Client: The target is a MaoC-like domain-containing protein from Geodermatophilaceae.

Target sequence: MPAATVVTGVEETQALAGRTLGTSSWVEVGAERVDRFCAATGTHPPVGPAGPTVPGLLVLSLTTTLMPELLESRGFALSVNYGCDSVRFPAEMPVGGRVRCTATVDAVGVVPGGVQLALTLVFEADGQAEPACVASTVVRRYL

Starting minibinder: STIKFSKAQLLFFIELYKTVFSKPKKLSPKAQKILEEIAKEHEEMAKEQGFKGIKFNPAFLVQ

Modelled complex:
Amino acid sequence: MPAATVVTGVEETQALAGRTLGTSSWVEVGAERVDRFCAATGTHPPVGPAGPTVPGLLVLSLTTTLMPELLESRGFALSVNYGCDSVRFPAEMPVGGRVRCTATVDAVGVVPGGVQLALTLVFEADGQAEPACVASTVVRRYL
Amino acid sequence: STIKFSKAQLLFFIELYKTVFSKPKKLSPKAQKILEEIAKEHEEMAKEQGFKGIKFNPAFLVQ
Repeated sequence: MPAATVVTGVEETQALAGRTLGTSSWVEVGAERVDRFCAATGTHPPVGPAGPTVPGLLVLSLTTTLMPELLESRGFALSVNYGCDSVRFPAEMPVGGRVRCTATVDAVGVVPGGVQLALTLVFEADGQAEPACVASTVVRRYL
Repeated sequence: STIKFSKAQLLFFIELYKTVFSKPKKLSPKAQKILEEIAKEHEEMAKEQGFKGIKFNPAFLVQ
């Protein structure tokens, strides 16, 4: 697996604008993870025609597990999940399936005290033509 | 284009980040104030979209 893209500070982070950072390793989303997520969020697992499926928001939550494989940011004291401009769930994936993330840095802007990154995240399910999740997320990194 | 989030979707999205993205961290007073300002910004955006009375917990925002 390729090493993460490493950037230090504002200027190197700005240079990421327009770049696709690569694709993460596969992660299996088993029943125990689905059960933990549903318990924590007060929901029940969805069930599709072929059995239980992974909640779309669980797939989005794998951002925190998979993005460190793609991007390591240094020289900042605080990193913030600022928002999500859009999220879609084109296809459900089965419990026990594998998912990986491809990330693109759409834009980088300077904000007071730091930078703001807009990212497109595509979560691909193994053996599936349509992604499990597509999200436009916004993070801020403060010096 | 802009996708309008319902109140339920915004709250569920925040709980998602809390459950998955946040681990309790010791935060400086300066970091706490930055997070509180961001939470206020989100509250104003929600109000402008017609969602009143929504409060965002700043602790959800830390990676």

Consultant: Every structure and outcome here is a computed prediction, with nothing measured in a lab.

Client: Is the binder swap H42L, in helix 2, tolerated without loss of affinity?

Consultant: No, predicted affinity drops. Neither design docks convincingly, so contacts can't explain why. The start remains the template, the best design so far.

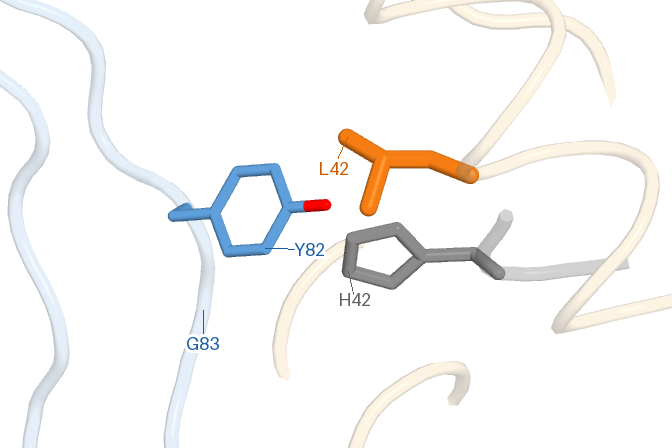
H42L near target Tyr82 and Gly83, with the old side chain gray, the new orange and the target blue. The close-ups each come from a single predicted structure, whose polar contacts are dashed; some don't hold up in repeat predictions, and the text doesn't count them.

Client: Does L35F+E41D+Q63H, in helix 2 and the tail, improve binding?

Consultant: No, predicted binding worsens, and the binder's placement stays uncertain.

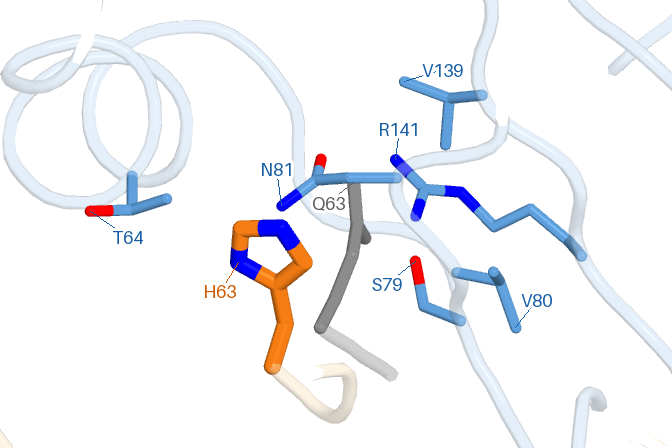
Q63H near target Ser79, Asn81 and Arg141.

Client: Does L16D+Y17F+I38M, spanning both helices, help or hurt?

Consultant: It is predicted to hurt, with no reliable interface to interpret.

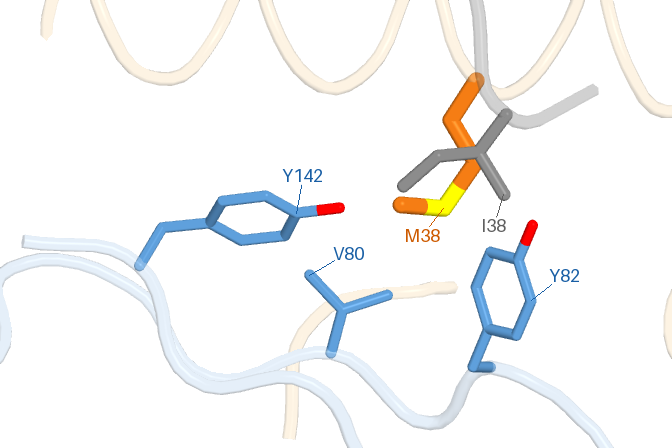
I38M near target Val80, Tyr82 and Tyr142.

Client: Is I34V+H42L+L61F, in helix 2 and the tail, worse at binding than the template?

Consultant: Yes, worse as modelled, and still without a settled position.

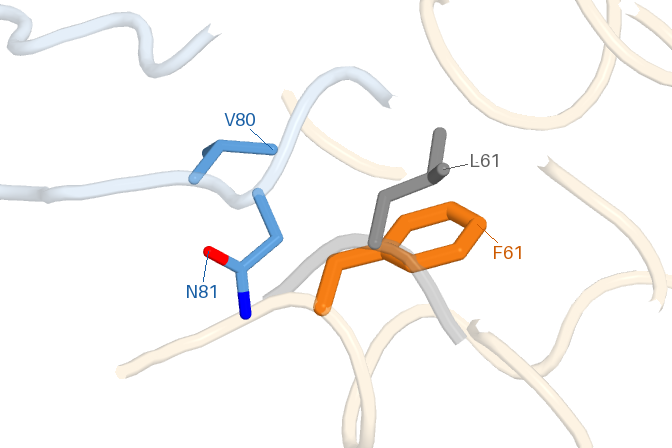
L61F near target Val80 and Asn81.

Client: Is V62H, a more polar tail residue, tolerated?

Consultant: Yes, with predicted affinity about unchanged. Docking remains uncertain, and the swap is dropped.

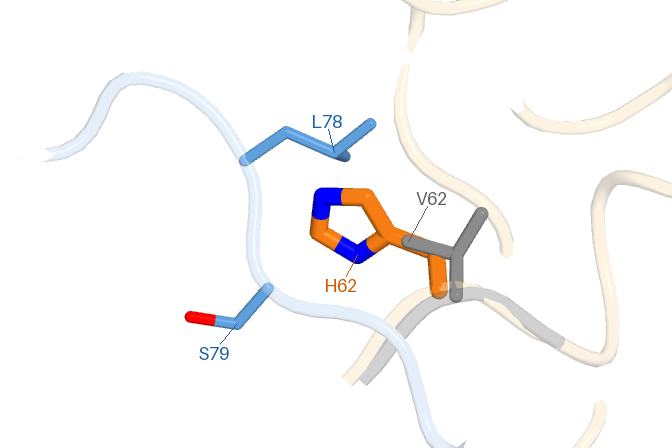
V62H near target Leu78 and Ser79.

Client: Does Y17F+Q32E+M45Q, across both helices, improve binding?

Consultant: No, the prediction is roughly neutral. No clear interface appears, so the template stays.

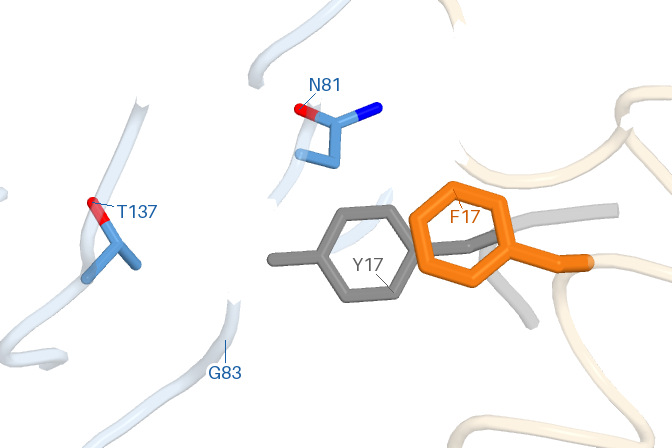
Y17F near target Asn81, Gly83 and Thr137.

Client: Does E15L+A31Q+Q32E, also across both helices, help or hurt?

Consultant: It helps predicted binding and becomes the template, now with a credible docking position. Binder Leu15 rests against target Asn81. Binder Gln31 hydrogen-bonds to the target's Ala77 backbone and touches its Leu78, while binder Glu32 has no lasting contact. Shedding a charge at 15 and gaining a hydrogen-bonding side chain at 31 may both matter, but neither is isolated.

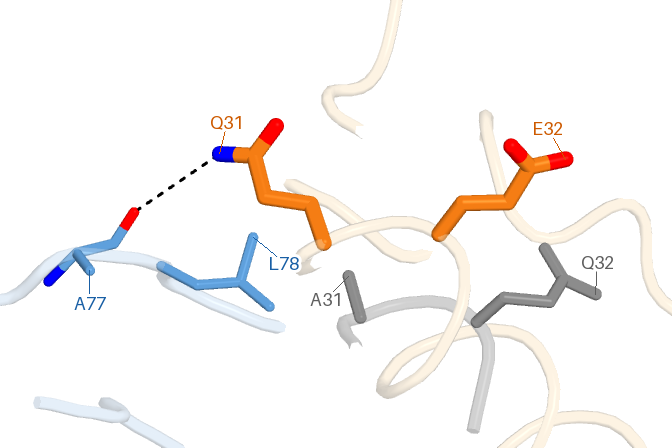
A31Q+Q32E near target Ala77 and Leu78.

Client: F5L+F13Y+L16N changes binder Phe5, which grazes target Leu57, Phe13, which packs against it, and Leu16, which meets target Phe37 and Thr41. Does it bind worse than the template?

Consultant: Yes, it is predicted to, and docking turns uncertain. Polar asparagine may suit target Phe37 poorly, though any of the swaps could contribute.

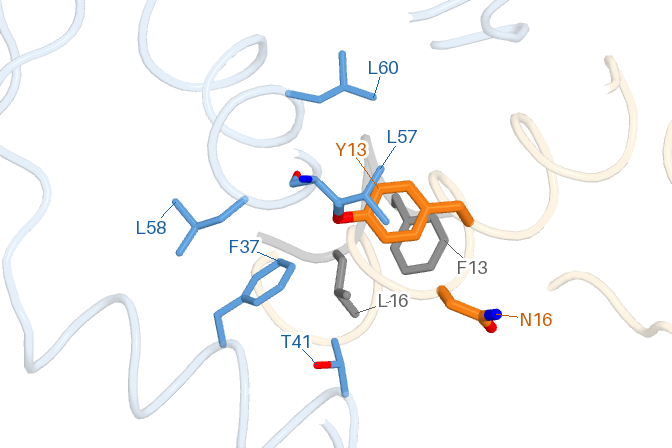
F13Y+L16N near target Phe37, Thr41 and Leu57.

Client: Next is V20Y+F21E+H42L. Binder Val20 touches target Ala40 and bonds through its backbone to target Arg36. Binder Phe21 lies against target Arg33 and Arg36, and binder His42 touches target Tyr82 and hydrogen-bonds to its backbone. Are the swaps tolerated?

Consultant: No, predicted affinity falls, and the placement becomes unreliable. Glutamate could pair with arginine, but perhaps cannot replace a ring's broad packing. Tyrosine might also crowd position 20.

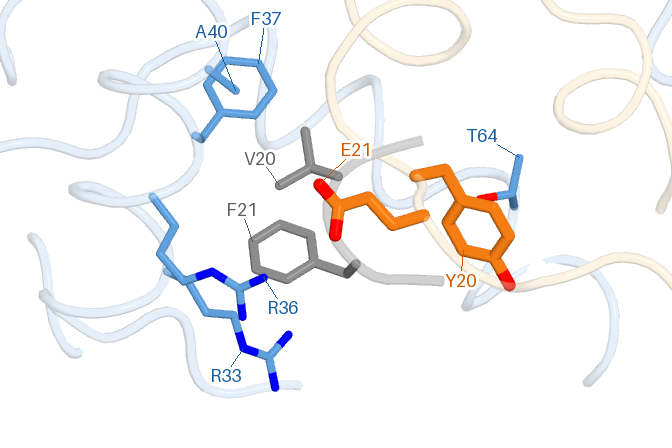
V20Y+F21E laid onto the template's pose, near target Arg33, Arg36 and Ala40.

Client: I14Q+K18Q+L35M alters binder Ile14, against target Leu60, Thr63 and Cys84; binder Lys18, against target Thr64; and binder Leu35, against target Leu78 and Val80. Does binding improve?

Consultant: No, computed binding worsens, with no dependable interface. One possible cause is polar glutamine in the largely nonpolar site around position 14.

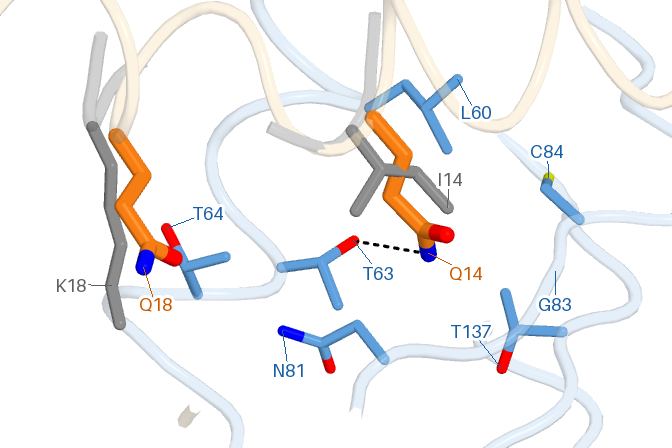
I14Q+K18Q near target Leu60, Thr63, Thr64 and Cys84.

Client: Does I14D alone, at that same site, help or hurt?

Consultant: It hurts in the prediction, and docking is again uncertain. Burying a charge beside target Leu60 and Cys84 is probably costly.

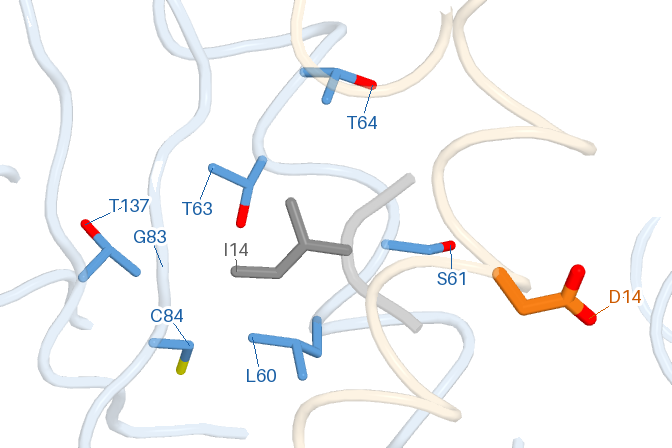
I14D laid onto the template's pose, near target Leu60, Thr63 and Cys84.

Client: In Y17D+H42L+Q49E, the binder's outgoing Tyr17 hydrogen-bonds to target Arg33 and touches target Ser61 and Leu62. Binder His42 meets target Tyr82, and binder Gln49 has no regular partner. Is this design worse?

Consultant: No, predicted binding is comparable, and the template stays. Binder Asp17 forms a salt bridge with the target's Arg33, touches its Ser61 and hydrogen-bonds to its Thr65. Binder Leu42 keeps the packing but loses the hydrogen bond. The new polar bonds may offset losses, which include contacts elsewhere with target Ala40, Thr41 and Val80.

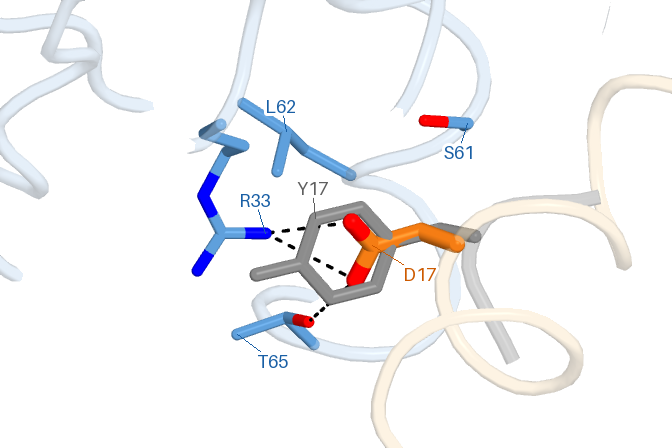
Y17D near target Arg33, Ser61, Leu62 and Thr65.

Client: Is F13Y tolerated alone, where the old ring meets target Leu57?

Consultant: Yes, expected affinity is about the same, so the template stays. Binder Tyr13 also reaches target Phe37, but contacts elsewhere with target Ala40 and Asn81 slip. This suggests that F5L or L16N mattered more in the earlier combination.

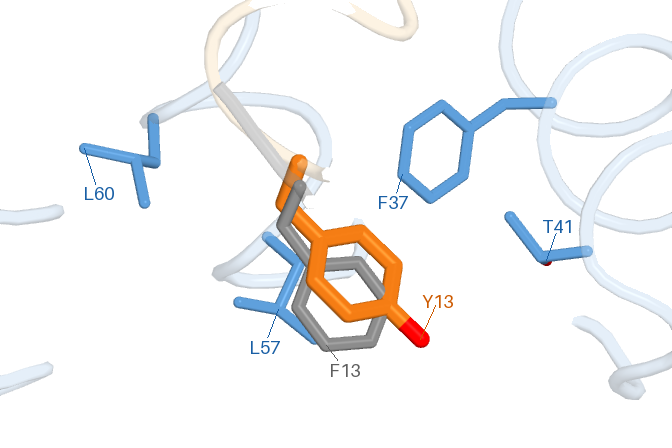
F13Y near target Phe37 and Leu57.

Client: V20L+L35I+H42L revisits binder Val20, by target Arg36 and Ala40; binder Leu35, on target Leu78 and Val80; and binder His42, on target Tyr82. Does it improve binding?

Consultant: Yes, the predicted gain is large, making this the template. Binder Leu20 keeps valine's contacts and adds target Phe37, while binder Ile35 and Leu42 pack against the same partners as before. Binder Tyr17 gains packing with target Arg33 and Leu58, though binder Leu16 leaves target Thr41 and binder Gln63 leaves target Val80.

Leucine's longer reach at 20 plausibly fills the nonpolar patch better, but the credit belongs to the set. H42L alone hurt the starting design, so its effect may depend on context.

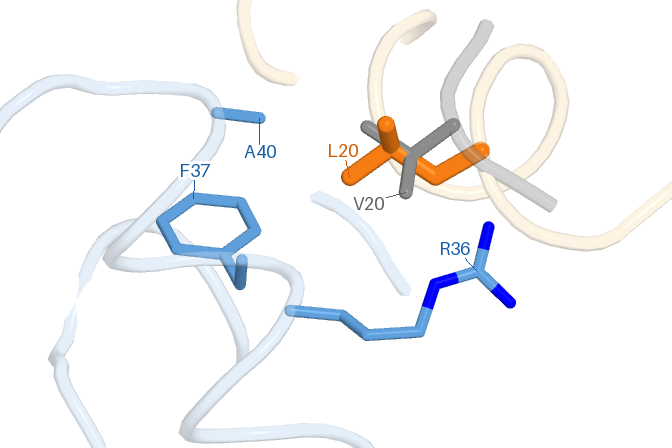
V20L near target Arg36, Phe37 and Ala40.

Client: L10A+K18R+L42Y changes binder Leu10, which lies on target Cys84, Ser86 and Val87, plus the residues touching target Thr64 and Tyr82. Does it help or hurt?

Consultant: It hurts predicted binding badly, leaving no trustworthy placement. Alanine probably leaves a gap against the target strand, although the bulkier arginine and tyrosine could also interfere.

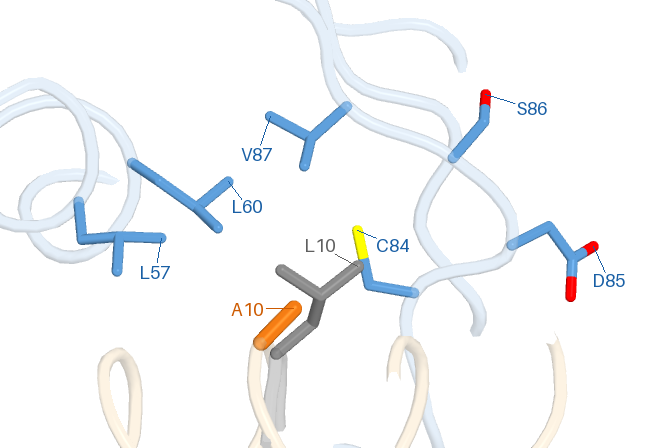
L10A near target Cys84, Ser86 and Val87.

Client: For F5Y+S22H+M45K, binder Phe5 now packs against target Leu57, binder Ser22 has no stable contact, and binder Met45 brushes target Tyr82. Is this design worse than the template?

Consultant: No, it is predicted to bind better and is carried forward. Binder Tyr5 stays on target Leu57, binder His22 grazes target Thr65, and binder Lys45 hydrogen-bonds to target Tyr82. That bond may explain the gain, since tyrosine's hydroxyl welcomes a polar partner, but no swap is isolated.

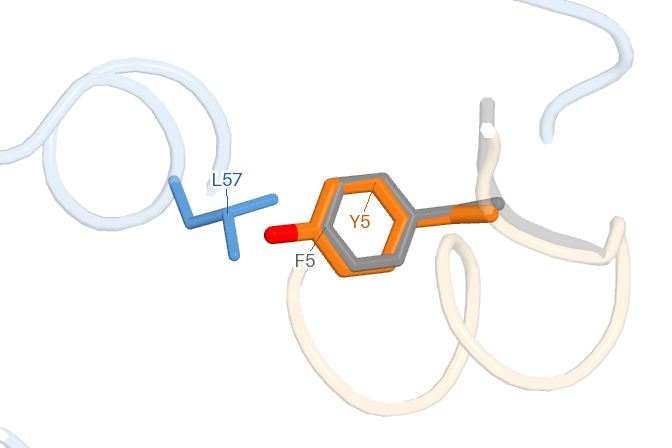
F5Y near target Leu57.

Client: Is K52P tolerated, in a binder loop with no persistent target contact?

Consultant: Yes, and predicted affinity even improves, so it joins the template. Proline makes no steady contact either, so contacts don't explain this. It might stiffen the loop in a useful shape.

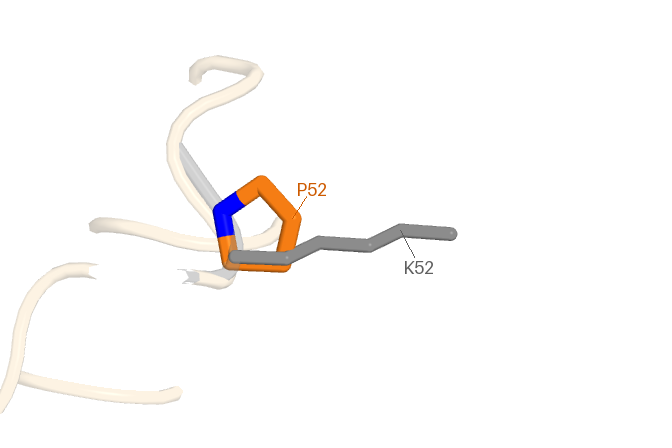
K52P, with no target residue close enough to draw.

Client: L16Y+Q31N+L61E changes binder Leu16, on target Phe37; binder Gln31, at target Ala77 and Leu78; and binder Leu61, whose backbone hydrogen-bonds to target Asn81. Does binding improve?

Consultant: No, modelled binding is far worse, and docking becomes doubtful. Tyrosine may be too bulky, asparagine too short to reach the target backbone, or glutamate disruptive to the tail.

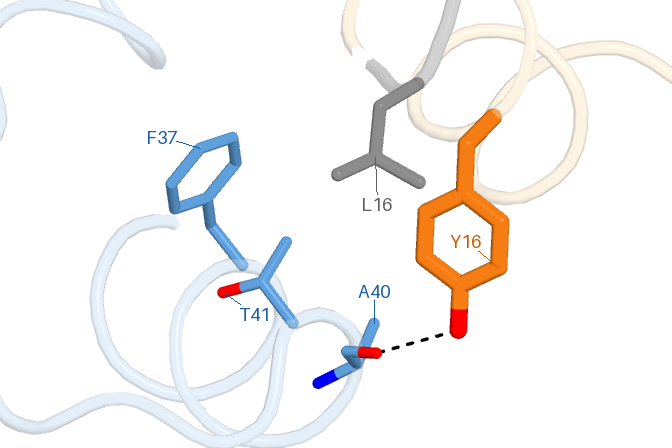
L16Y near target Phe37, Ala40 and Thr41.

Client: I3L+I34V+L61H changes that same Leu61, along with binder Ile3, which has no consistent partner, and binder Ile34, on target Leu78. Does it help or hurt?

Consultant: It sharply hurts predicted binding, although the binder stays docked. Binder Leu3 remains unengaged, and Val34 still touches target Leu78. Binder His61 keeps the backbone bonds and adds packing with target Val80 and bonding to the target's Asn81 backbone. Elsewhere, binder Phe13 gains target Phe37 and binder Ile38 gains target Val80, while binder Tyr17 loses its packing against target Arg33. These contacts don't account for so large a drop.

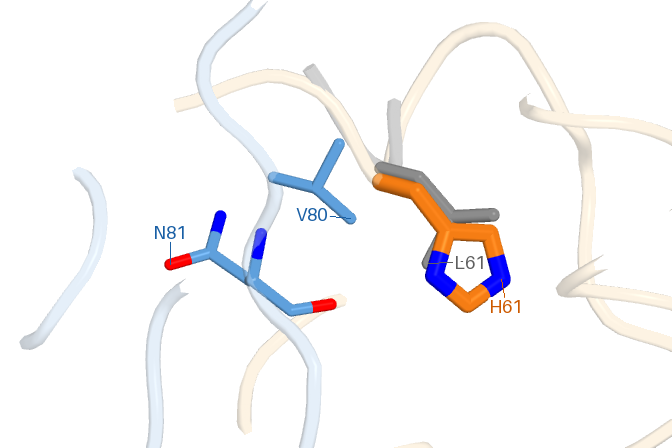
L61H near target Val80 and Asn81.

Client: Which design is best overall?

Consultant: The one carrying F5Y+E15L+V20L+S22H+A31Q+Q32E+L35I+H42L+M45K+K52P. It has a confidently modelled interface and is predicted to bind far better than the start.

Final sequence: STIKYSKAQLLFFILLYKTLFHKPKKLSPKQEKIIEEIAKELEEKAKEQGFPGIKFNPAFLVQ

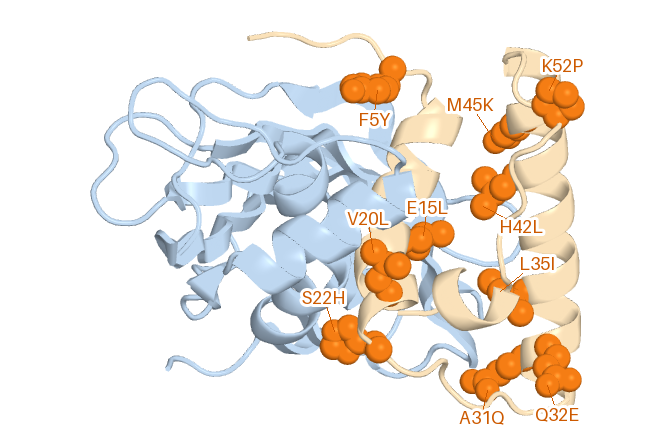
The final complex, with the target pale blue, the binder pale orange and side chains that differ from the start as orange spheres.

Client: What does this target want from a binder?

Consultant: The predictions favor a mostly nonpolar face on helix 1. That means rings at binder positions 5 and 13 against target Leu57, aliphatic residues at 10, 11, 14 and 15 along the target's Asn81 to Val87 strand, and leucines at 16 and 20 against target Phe37. Binder Tyr17 and Phe21 meet target Arg33, though aspartate at 17 is tolerated in one combination.

On helix 2, they favor glutamine at 31 reaching the target's Ala77 backbone, isoleucines at 34 and 35 on target Leu78, and mixed chemistry around target Tyr82, where binder Ile38 and Leu42 pack while Glu41 and Lys45 hydrogen-bond. The tail's backbone pairs with target Ser79 and Asn81, and proline is favored at binder position 52.

They argue against aspartate at 14 and, less certainly because the swaps come in groups, against shrinking 10, 31 or 34, putting polar residues at 16, or replacing binder Phe21 or Leu61.